# Mutational analysis of a nanobody against a DUF3509 domain-containing protein

A lone cysteine, set in a β-strand near a helix and several loops, marks the site examined here on a DUF3509 domain-containing protein from Pseudomonadaceae. The binder is a nanobody (VHH). All structures and effects on binding are computed, and none is measured.

Target sequence: MTTPITRNTAMRLASEAFVPYGCKVRSHEADDSFSLTVHDLQGQVVLSIENIQSTQYANPLRLAGVIGQARADLQRQGRNLDPWAMPFIPDPEVLPEAPPVY

Starting nanobody: QVQLVESGGGLVQAGGSLRLSCAASGFTFGIIRRYWYRQAPGKEREWVAAITGGRGTTRYADSVKGRFTISRDNAKNTVYLQMNSLKPEDTAVYYCNVLAFDASGDIDHYWGQGTQVTVSA

Computed backbone of the complex, before any changes:
């Protein structure tokens, strides 16, 4: 892939990686980073990753590594997650690149 | 702004069926995932079902597998919960919940107000 993953695309991909658990993903525009919390089905936070920067999310292999480590951490807690793999990206996903500012 | 409007709750005899609906509006960049939760009096809120935005993969709590079906109509931006073979234990307020982008570009959960389902013996 020659096109870097945008912050919003990375946030969407991360939000889809922890099914069936819920999540909250917050952008930090000042330093082009985002943070992720995962919560169980009762609403308790079970994982937090802060300060995911463009050096980590713009490359699909690095983003897959960040997400994979988070999934492994949850699995060590005994949490069951649906199977997940980084999507095949011949082009960017159909997800909008633009923020929802229209 | 964003709005979730639930409907379809009511009183039904054990063994009966109900279909809940949750219509969503104001979610500019779409909804990522949709959930149904329920809360019986004196109990913690519990997850019931989920459907993803992509391929429509469904998940169910063990207590409702085989009896409940979550589905969606993307043209109407509506999620449904078909509840069959209802039991008194299914009596609860049922809540719609969606994971979606907010106005700032963050991703968060939004809750409906809930609809009462009462199953008589």
């Amino acid at each position: 892939m020659t096109t870097p993953i945008t912050r919003n695309t990375a946030m969407r991909l991360a939000s889809e990686a922890f099914v069936p658990y819920g999540c909250k993903v917050r952008s930090h525009e000042a330093d082009d980073s985002f943070s992720l919390t995962v919560h169980d089905l009762q609403g308790q936070v079970v994982l937090s990753i802060e300060n995911i920067q463009s050096t980590q999310y713009a490359n699909p292999l690095r983003l897959a590594g960040v997400i994979g480590q988070a999934r492994a951490d949850l699995q060590r807690q005994g949490r069951n997650l649906d199977p997940w793999a980084m999507p095949f990206i011949p082009d960017p996903e159909v997800l909008p690149e633009a923020p929802p500012v229209y | 702004q964003v709005q979730l409007v639930e409907s379809g709750g009511g009183l039904v005899q054990a063994g009966g069926s109900l279909r809940l609906s949750c219509a969503a509006s104001g979610f500019t960049f779409g909804i990522i995932r949709r959930y149904w939760y329920r809360q019986a009096p004196g109990k913690e809120r519990e997850w019931v079902a989920a459907i993803t935005g992509g391929r429509g993969t469904t998940r169910y709590a063990d207590s409702v597998k085989g009896r409940f079906t979550i589905s969606r109509d993307n043209a109407k931006n509506t999620v449904y919960l078909q509840m069959n073979s209802l039991k008194p234990e299914d009596t609860a307020v049922y809540y719609c919940n969606v994971l979606a982008f907010d106005a700032s570009g963050d991703i968060d959960h939004y809750w409906g107000q809930g609809t009462q389902v009462t199953v008589s013996a």

Each round mutates the template, meaning the best design so far. Residues are numbered sequentially along each chain, without an antibody numbering scheme.

## 1. R59Y and D106K

The pair R59Y (CDR2) and D106K (CDR3) is predicted to be strongly deleterious. In the template, binder R59 forms a salt bridge with target D82, while binder D106 lies against target R26 and hydrogen-bonds to target S27. The variant cannot be placed reliably on the target. Losing the salt bridge or bringing lysine near an arginine could each be responsible.

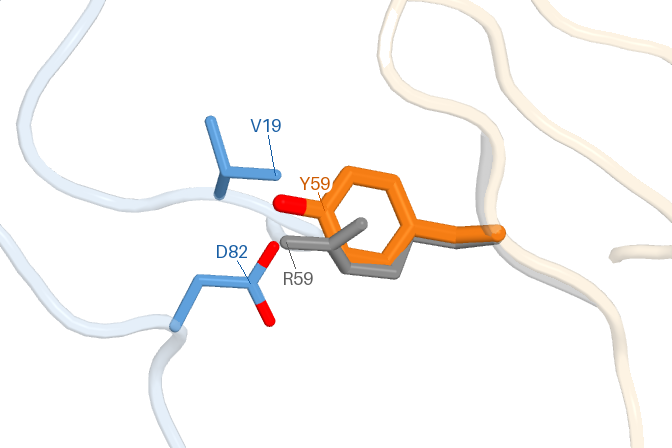
R59Y overlaid on the template pose near target V19 and D82, with the old side chain gray, the new one orange and target residues blue. Each close-up shows one of several predicted models, with close polar atoms joined by dashes; the description keeps to bonds found in a majority of the models.

## 2. I32L and R59N

Combining I32L in CDR1 with R59N has a large negative predicted effect. Binder I32 originally rests against R12 on the target helix, and binder R59 pairs with target D82. No dependable binding mode remains. Leucine branches differently from isoleucine, and asparagine lacks arginine's reach and charge, but their contributions cannot be separated.

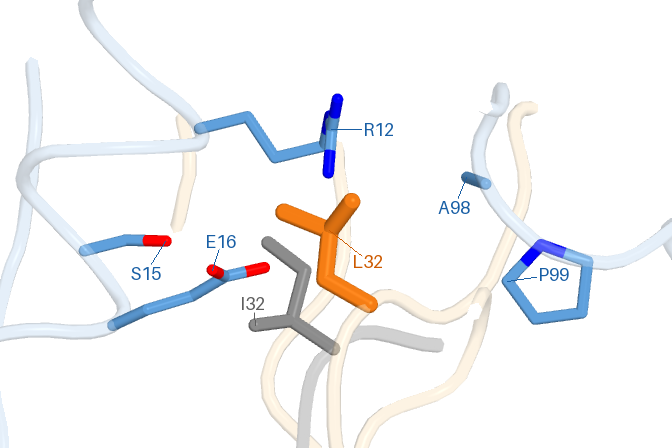
I32L beside target R12, S15 and E16.

## 3. F29Y and G105P

Together, F29Y in CDR1 and G105P in CDR3 are predicted to be highly deleterious. In the template, binder F29 only grazes target V101, as binder G105 does target M11. Such light contacts do not explain why the pose becomes uncertain. Proline may restrict the CDR3 backbone, or the added hydroxyl may disturb CDR1.

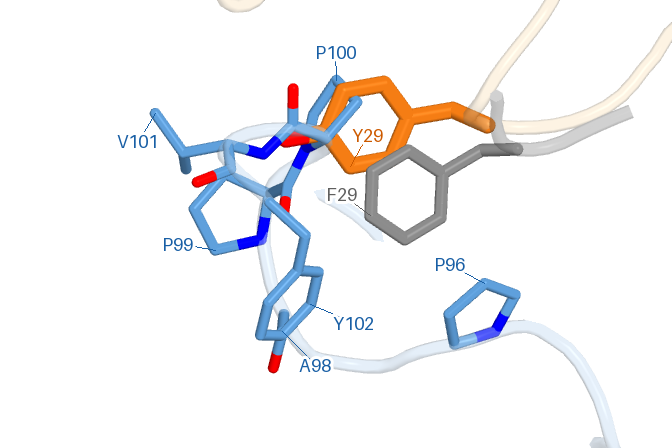
F29Y overlaid on the template pose near target P100, V101 and Y102.

## 4. D106N

For D106N alone, the predicted effect is strongly negative. The binder's aspartate lies along target R26 and hydrogen-bonds to both backbone and side chain of target S27, whereas the asparagine variant has no well-defined placement. Since the two residues are similar in size, the lost charge or altered hydrogen bonding probably matters in this template.

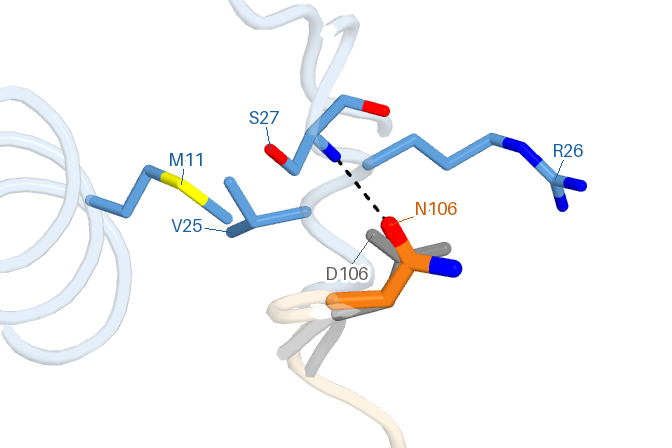
D106N with target M11, V25, R26 and S27.

## 5. Y35W and L99I

The mutations Y35W (CDR1) and L99I (CDR3) are jointly predicted to be severely deleterious. Binder Y35 sits at the fringe of target P20, Y21 and G22, and binder L99 contacts target C23. The variant yields no trustworthy complex. A larger ring or a β-branched side chain may fit poorly here, although neither is tested alone.

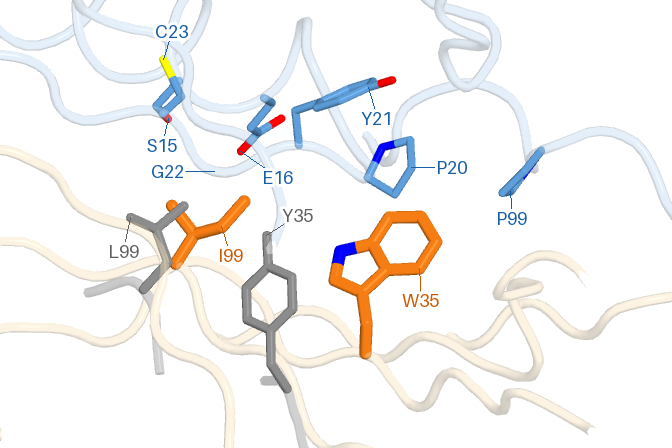
L99I and Y35W near target P20, Y21, G22 and C23.

## 6. R33I and D106N

Pairing R33I in CDR1 with D106N is predicted to be beneficial, and this design becomes the template. Binder R33 donates a hydrogen bond to the backbone of target S15, whereas I33 leans on target E16. Binder N106 keeps the contact with target R26 and the bond to the S27 backbone, but loses the bond to that serine's side chain. Binder I32 and L99 gain contacts with target E16 and S15, respectively.

This variant differs from that of round 4 only by R33I, which therefore accounts for the rescue. A compact hydrophobic side chain plausibly lets the binder settle closer to the helix. Whether N106 helps or is merely tolerated remains unresolved.

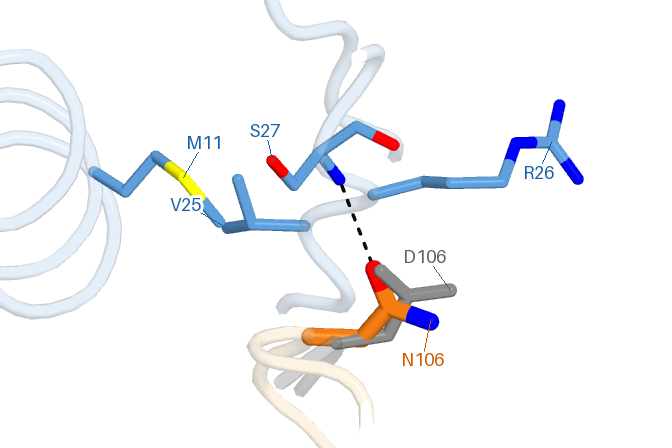
D106N alongside target V25, R26 and S27.

## 7. L99F

L99F has a strongly negative predicted effect. The template's leucine sits against target S15, and with phenylalanine the binder has no reliable orientation. A rigid aromatic ring is probably too bulky for the space between the target's helix and strand.

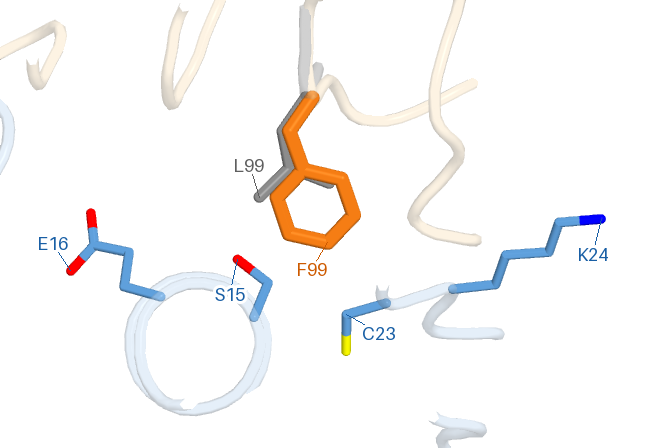
L99F overlaid on the template pose near target S15, E16, C23 and K24.

## 8. I33V and N106D

I33V combined with the reversion N106D is predicted to be deleterious. Valine, a carbon shorter than isoleucine, scarcely reaches target E16. Binder D106 keeps the asparagine's contacts, regains the hydrogen bond to the side chain of target S27 and forms a salt bridge with target R26. The design falls behind despite these polar gains, which suggests that packing at binder position 33 matters, although neither mutation is isolated.

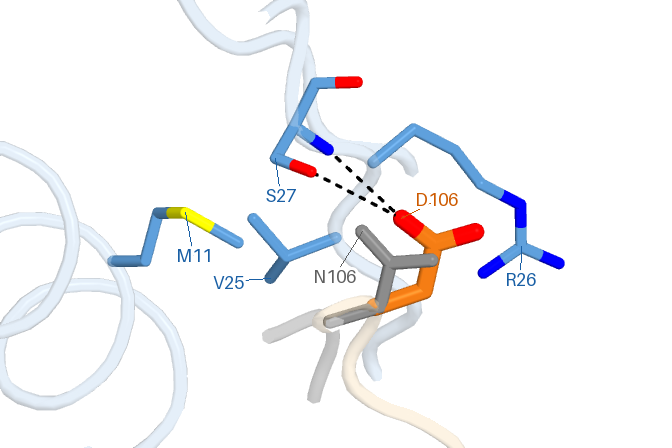
N106D beside target V25, R26 and S27.

## 9. G54F and N106E

The predicted effect of G54F in CDR2 together with N106E is large and negative. Binder G54 has no persistent target contact, and F54 only brushes target R12. Binder E106 stays against target R26 but loses the hydrogen bond to the S27 backbone, and the nanobody shifts on the target. Glutamate may be too long for that bond, or the new ring may displace the binder.

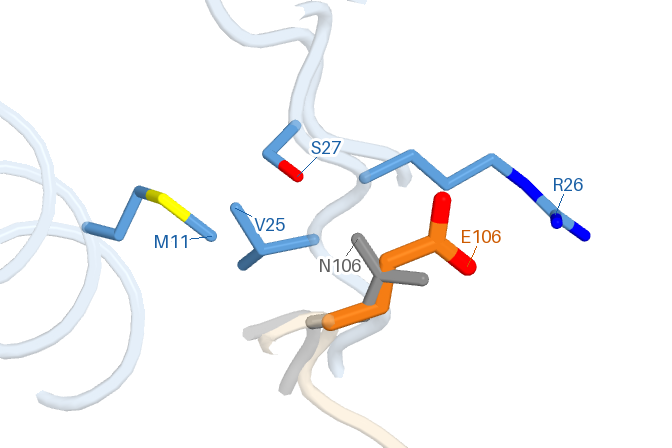
N106E with target M11, V25, R26 and S27.

## 10. R59N and L99Y

R59N with L99Y is predicted to be strongly deleterious. The template holds a salt bridge from R59 to target D82 and a contact from L99 to target S15, but the variant's position is uncertain. The result fits both the removal of a useful charge and the crowding inferred for phenylalanine in round 7.

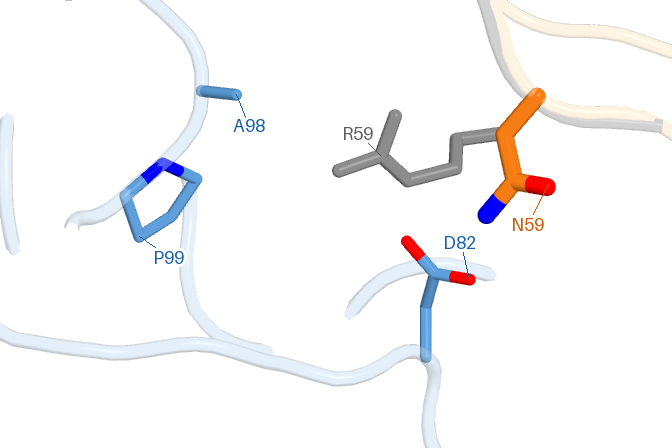
R59N overlaid on the template pose near target D82, A98 and P99.

## 11. G54R and R55G

G54R and R55G, which move an arginine one step along CDR2, have a positive predicted effect and are both carried forward. At binder position 55, the arginine only skims target E97. From position 54 it lies against target P96 and E97, while G55 makes no lasting contact. The exchange seems to aim the long, positively charged side chain more directly at the target's acidic, proline-rich tail, though relocating the glycine may also help the loop turn.

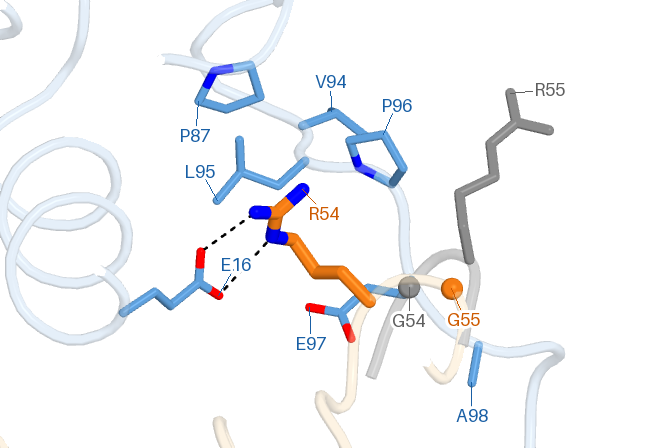
G54R and R55G near target L95, P96 and E97.

## 12. I33Y and G55D

Introducing I33Y and G55D is predicted to be highly deleterious. Binder I33 rests on target E16 in the template, G55 has no regular partner, and no credible complex emerges once they are replaced. Tyrosine may be too large to sit against the helix, and aspartate may be repelled by target E97.

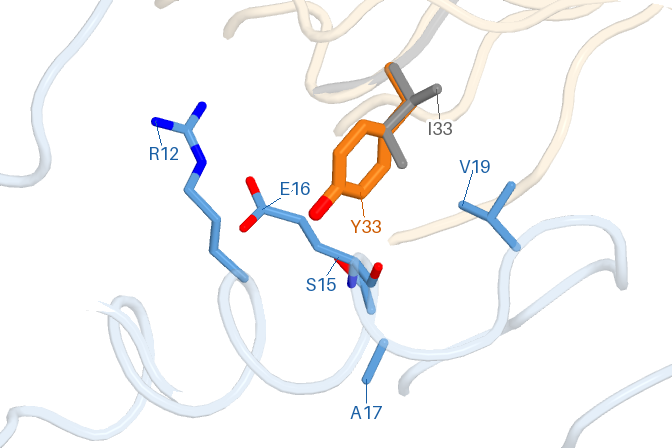
I33Y overlaid on the template pose near target R12, S15, E16 and V19.

## 13. N106S and I107L

For the adjacent CDR3 mutations N106S and I107L, the predicted effect is strongly negative. Binder N106 engages target R26 and S27. Binder I107 nestles among target M11, S15 and V25, and its backbone hydrogen-bonds to that of V25. The variant cannot be positioned with confidence. Leucine may suit this strand-like pairing less well than β-branched isoleucine, and serine may be too short to reach target S27.

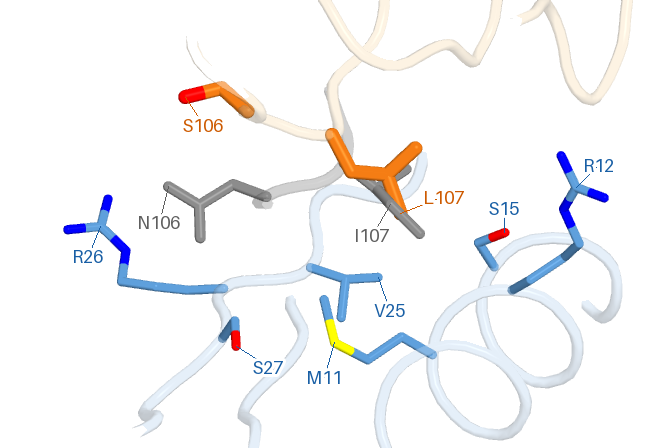
I107L and N106S overlaid on the template pose near target M11, S15, V25, R26 and S27.

## 14. D108V

On its own, D108V in CDR3 is predicted to be severely deleterious. Binder D108 lies against target K24, and the valine variant lacks a settled binding mode. Although this template shows no salt bridge there, a carboxylate probably complements the lysine in a way that a nonpolar side chain cannot.

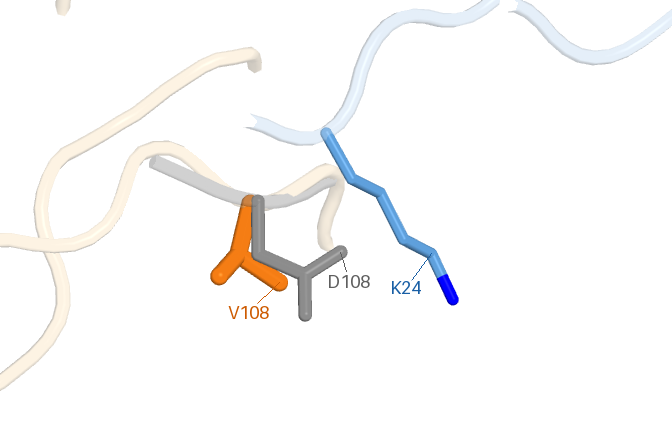
D108V overlaid on the template pose beside target K24.

## 15. L99Q

L99Q is predicted to be beneficial and joins the template. Glutamine preserves leucine's contact with target S15 and adds hydrogen bonds to the backbones of target S15 and C23. Binder D108 also gains a salt bridge with target K24. A slender, flexible side chain ending in an amide appears to suit this gap, linking backbone groups of the helix and strand that leucine cannot bond with.

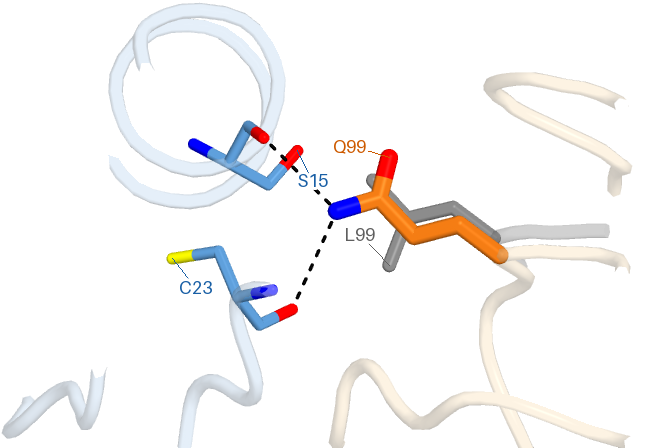
L99Q with target S15 and C23.

## 16. G55S

G55S is predicted to be essentially neutral, so the template keeps its glycine. That residue has no stable contact, and serine comes only marginally within reach of target E97. This peripheral position appears to accept a small polar side chain without gaining from it.

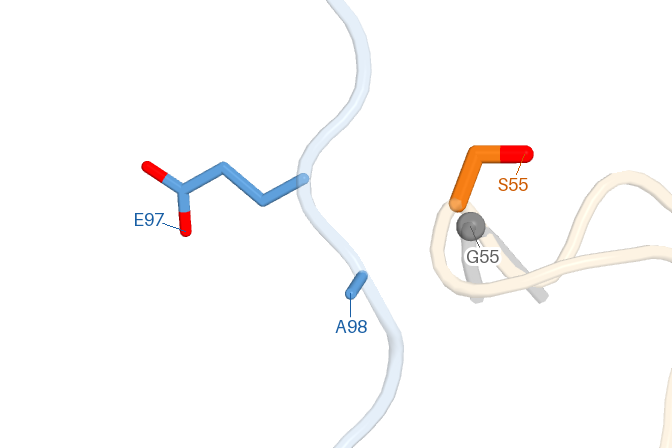
G55S near target E97 and A98.

## 17. G105E

The predicted effect of G105E is about neutral, and the template is unchanged. Binder G105 lightly touches target M11 and S27, whereas glutamate forms a salt bridge with target R7 and a hydrogen bond with target N8. The new contacts do not explain the lack of gain. The cost of desolvating and ordering a flexible, charged side chain may offset them.

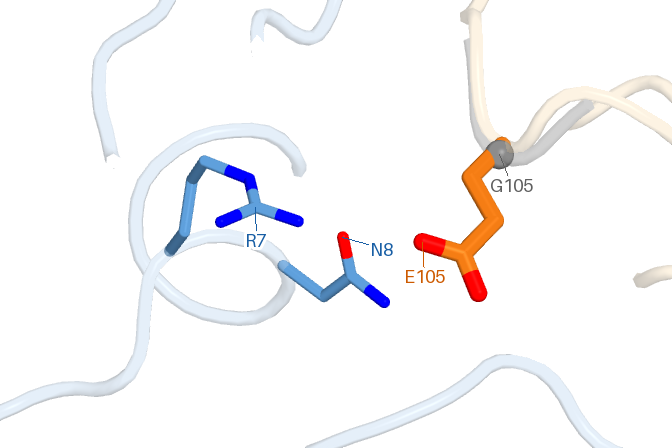
G105E beside target R7 and N8.

## The final design and what the target favors

The best design is the template from round 15, which carries R33I, G54R, R55G, L99Q and D106N. Relative to the starting nanobody, their combined predicted effect is strongly positive.

Final nanobody: QVQLVESGGGLVQAGGSLRLSCAASGFTFGIIIRYWYRQAPGKEREWVAAITGRGGTTRYADSVKGRFTISRDNAKNTVYLQMNSLKPEDTAVYYCNVQAFDASGNIDHYWGQGTQVTVSA

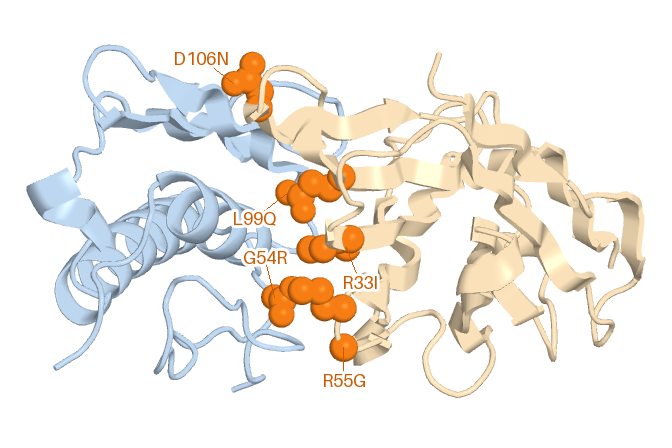
The final complex, with the target pale blue, the binder pale orange and side chains that differ from the start as orange spheres.

The predictions favor a CDR3 that follows the target strand. Binder I107 supplies hydrophobic packing and a backbone bond to target V25, an acidic D108 meets target K24, and binder H109 bonds to the backbone of target C23. Binder position 99 does best with glutamine, which bridges strand and helix. At binder position 106, asparagine or aspartate reaches the backbone of target S27, but asparagine fares well only in designs that also carry I33.

Against the helix, the modelled preference is for hydrophobic packing, with binder I32, I33 and F101 covering target R12 and E16. In CDR2, the favored arrangement keeps R59 paired with target D82 and places arginine at position 54 beside a small, uncharged residue. In the final model, binder R54 contacts target L95 and R12, despite sharing the latter's charge. Binder framework residues Y37, E44, R45 and W47 engage the target loops at P20, L41 and Q42, although no round tests them.

The predictions disfavor aromatic rings at binder position 99 and valine in place of D108. Less directly, because the evidence comes from paired mutations, they argue against shrinking or enlarging I33, replacing R59 or I107, and placing a long, charged side chain at position 106. Extra salt bridges alone do not ensure better predicted binding, and the favored side chains are those that fit closely and satisfy the target's exposed backbone.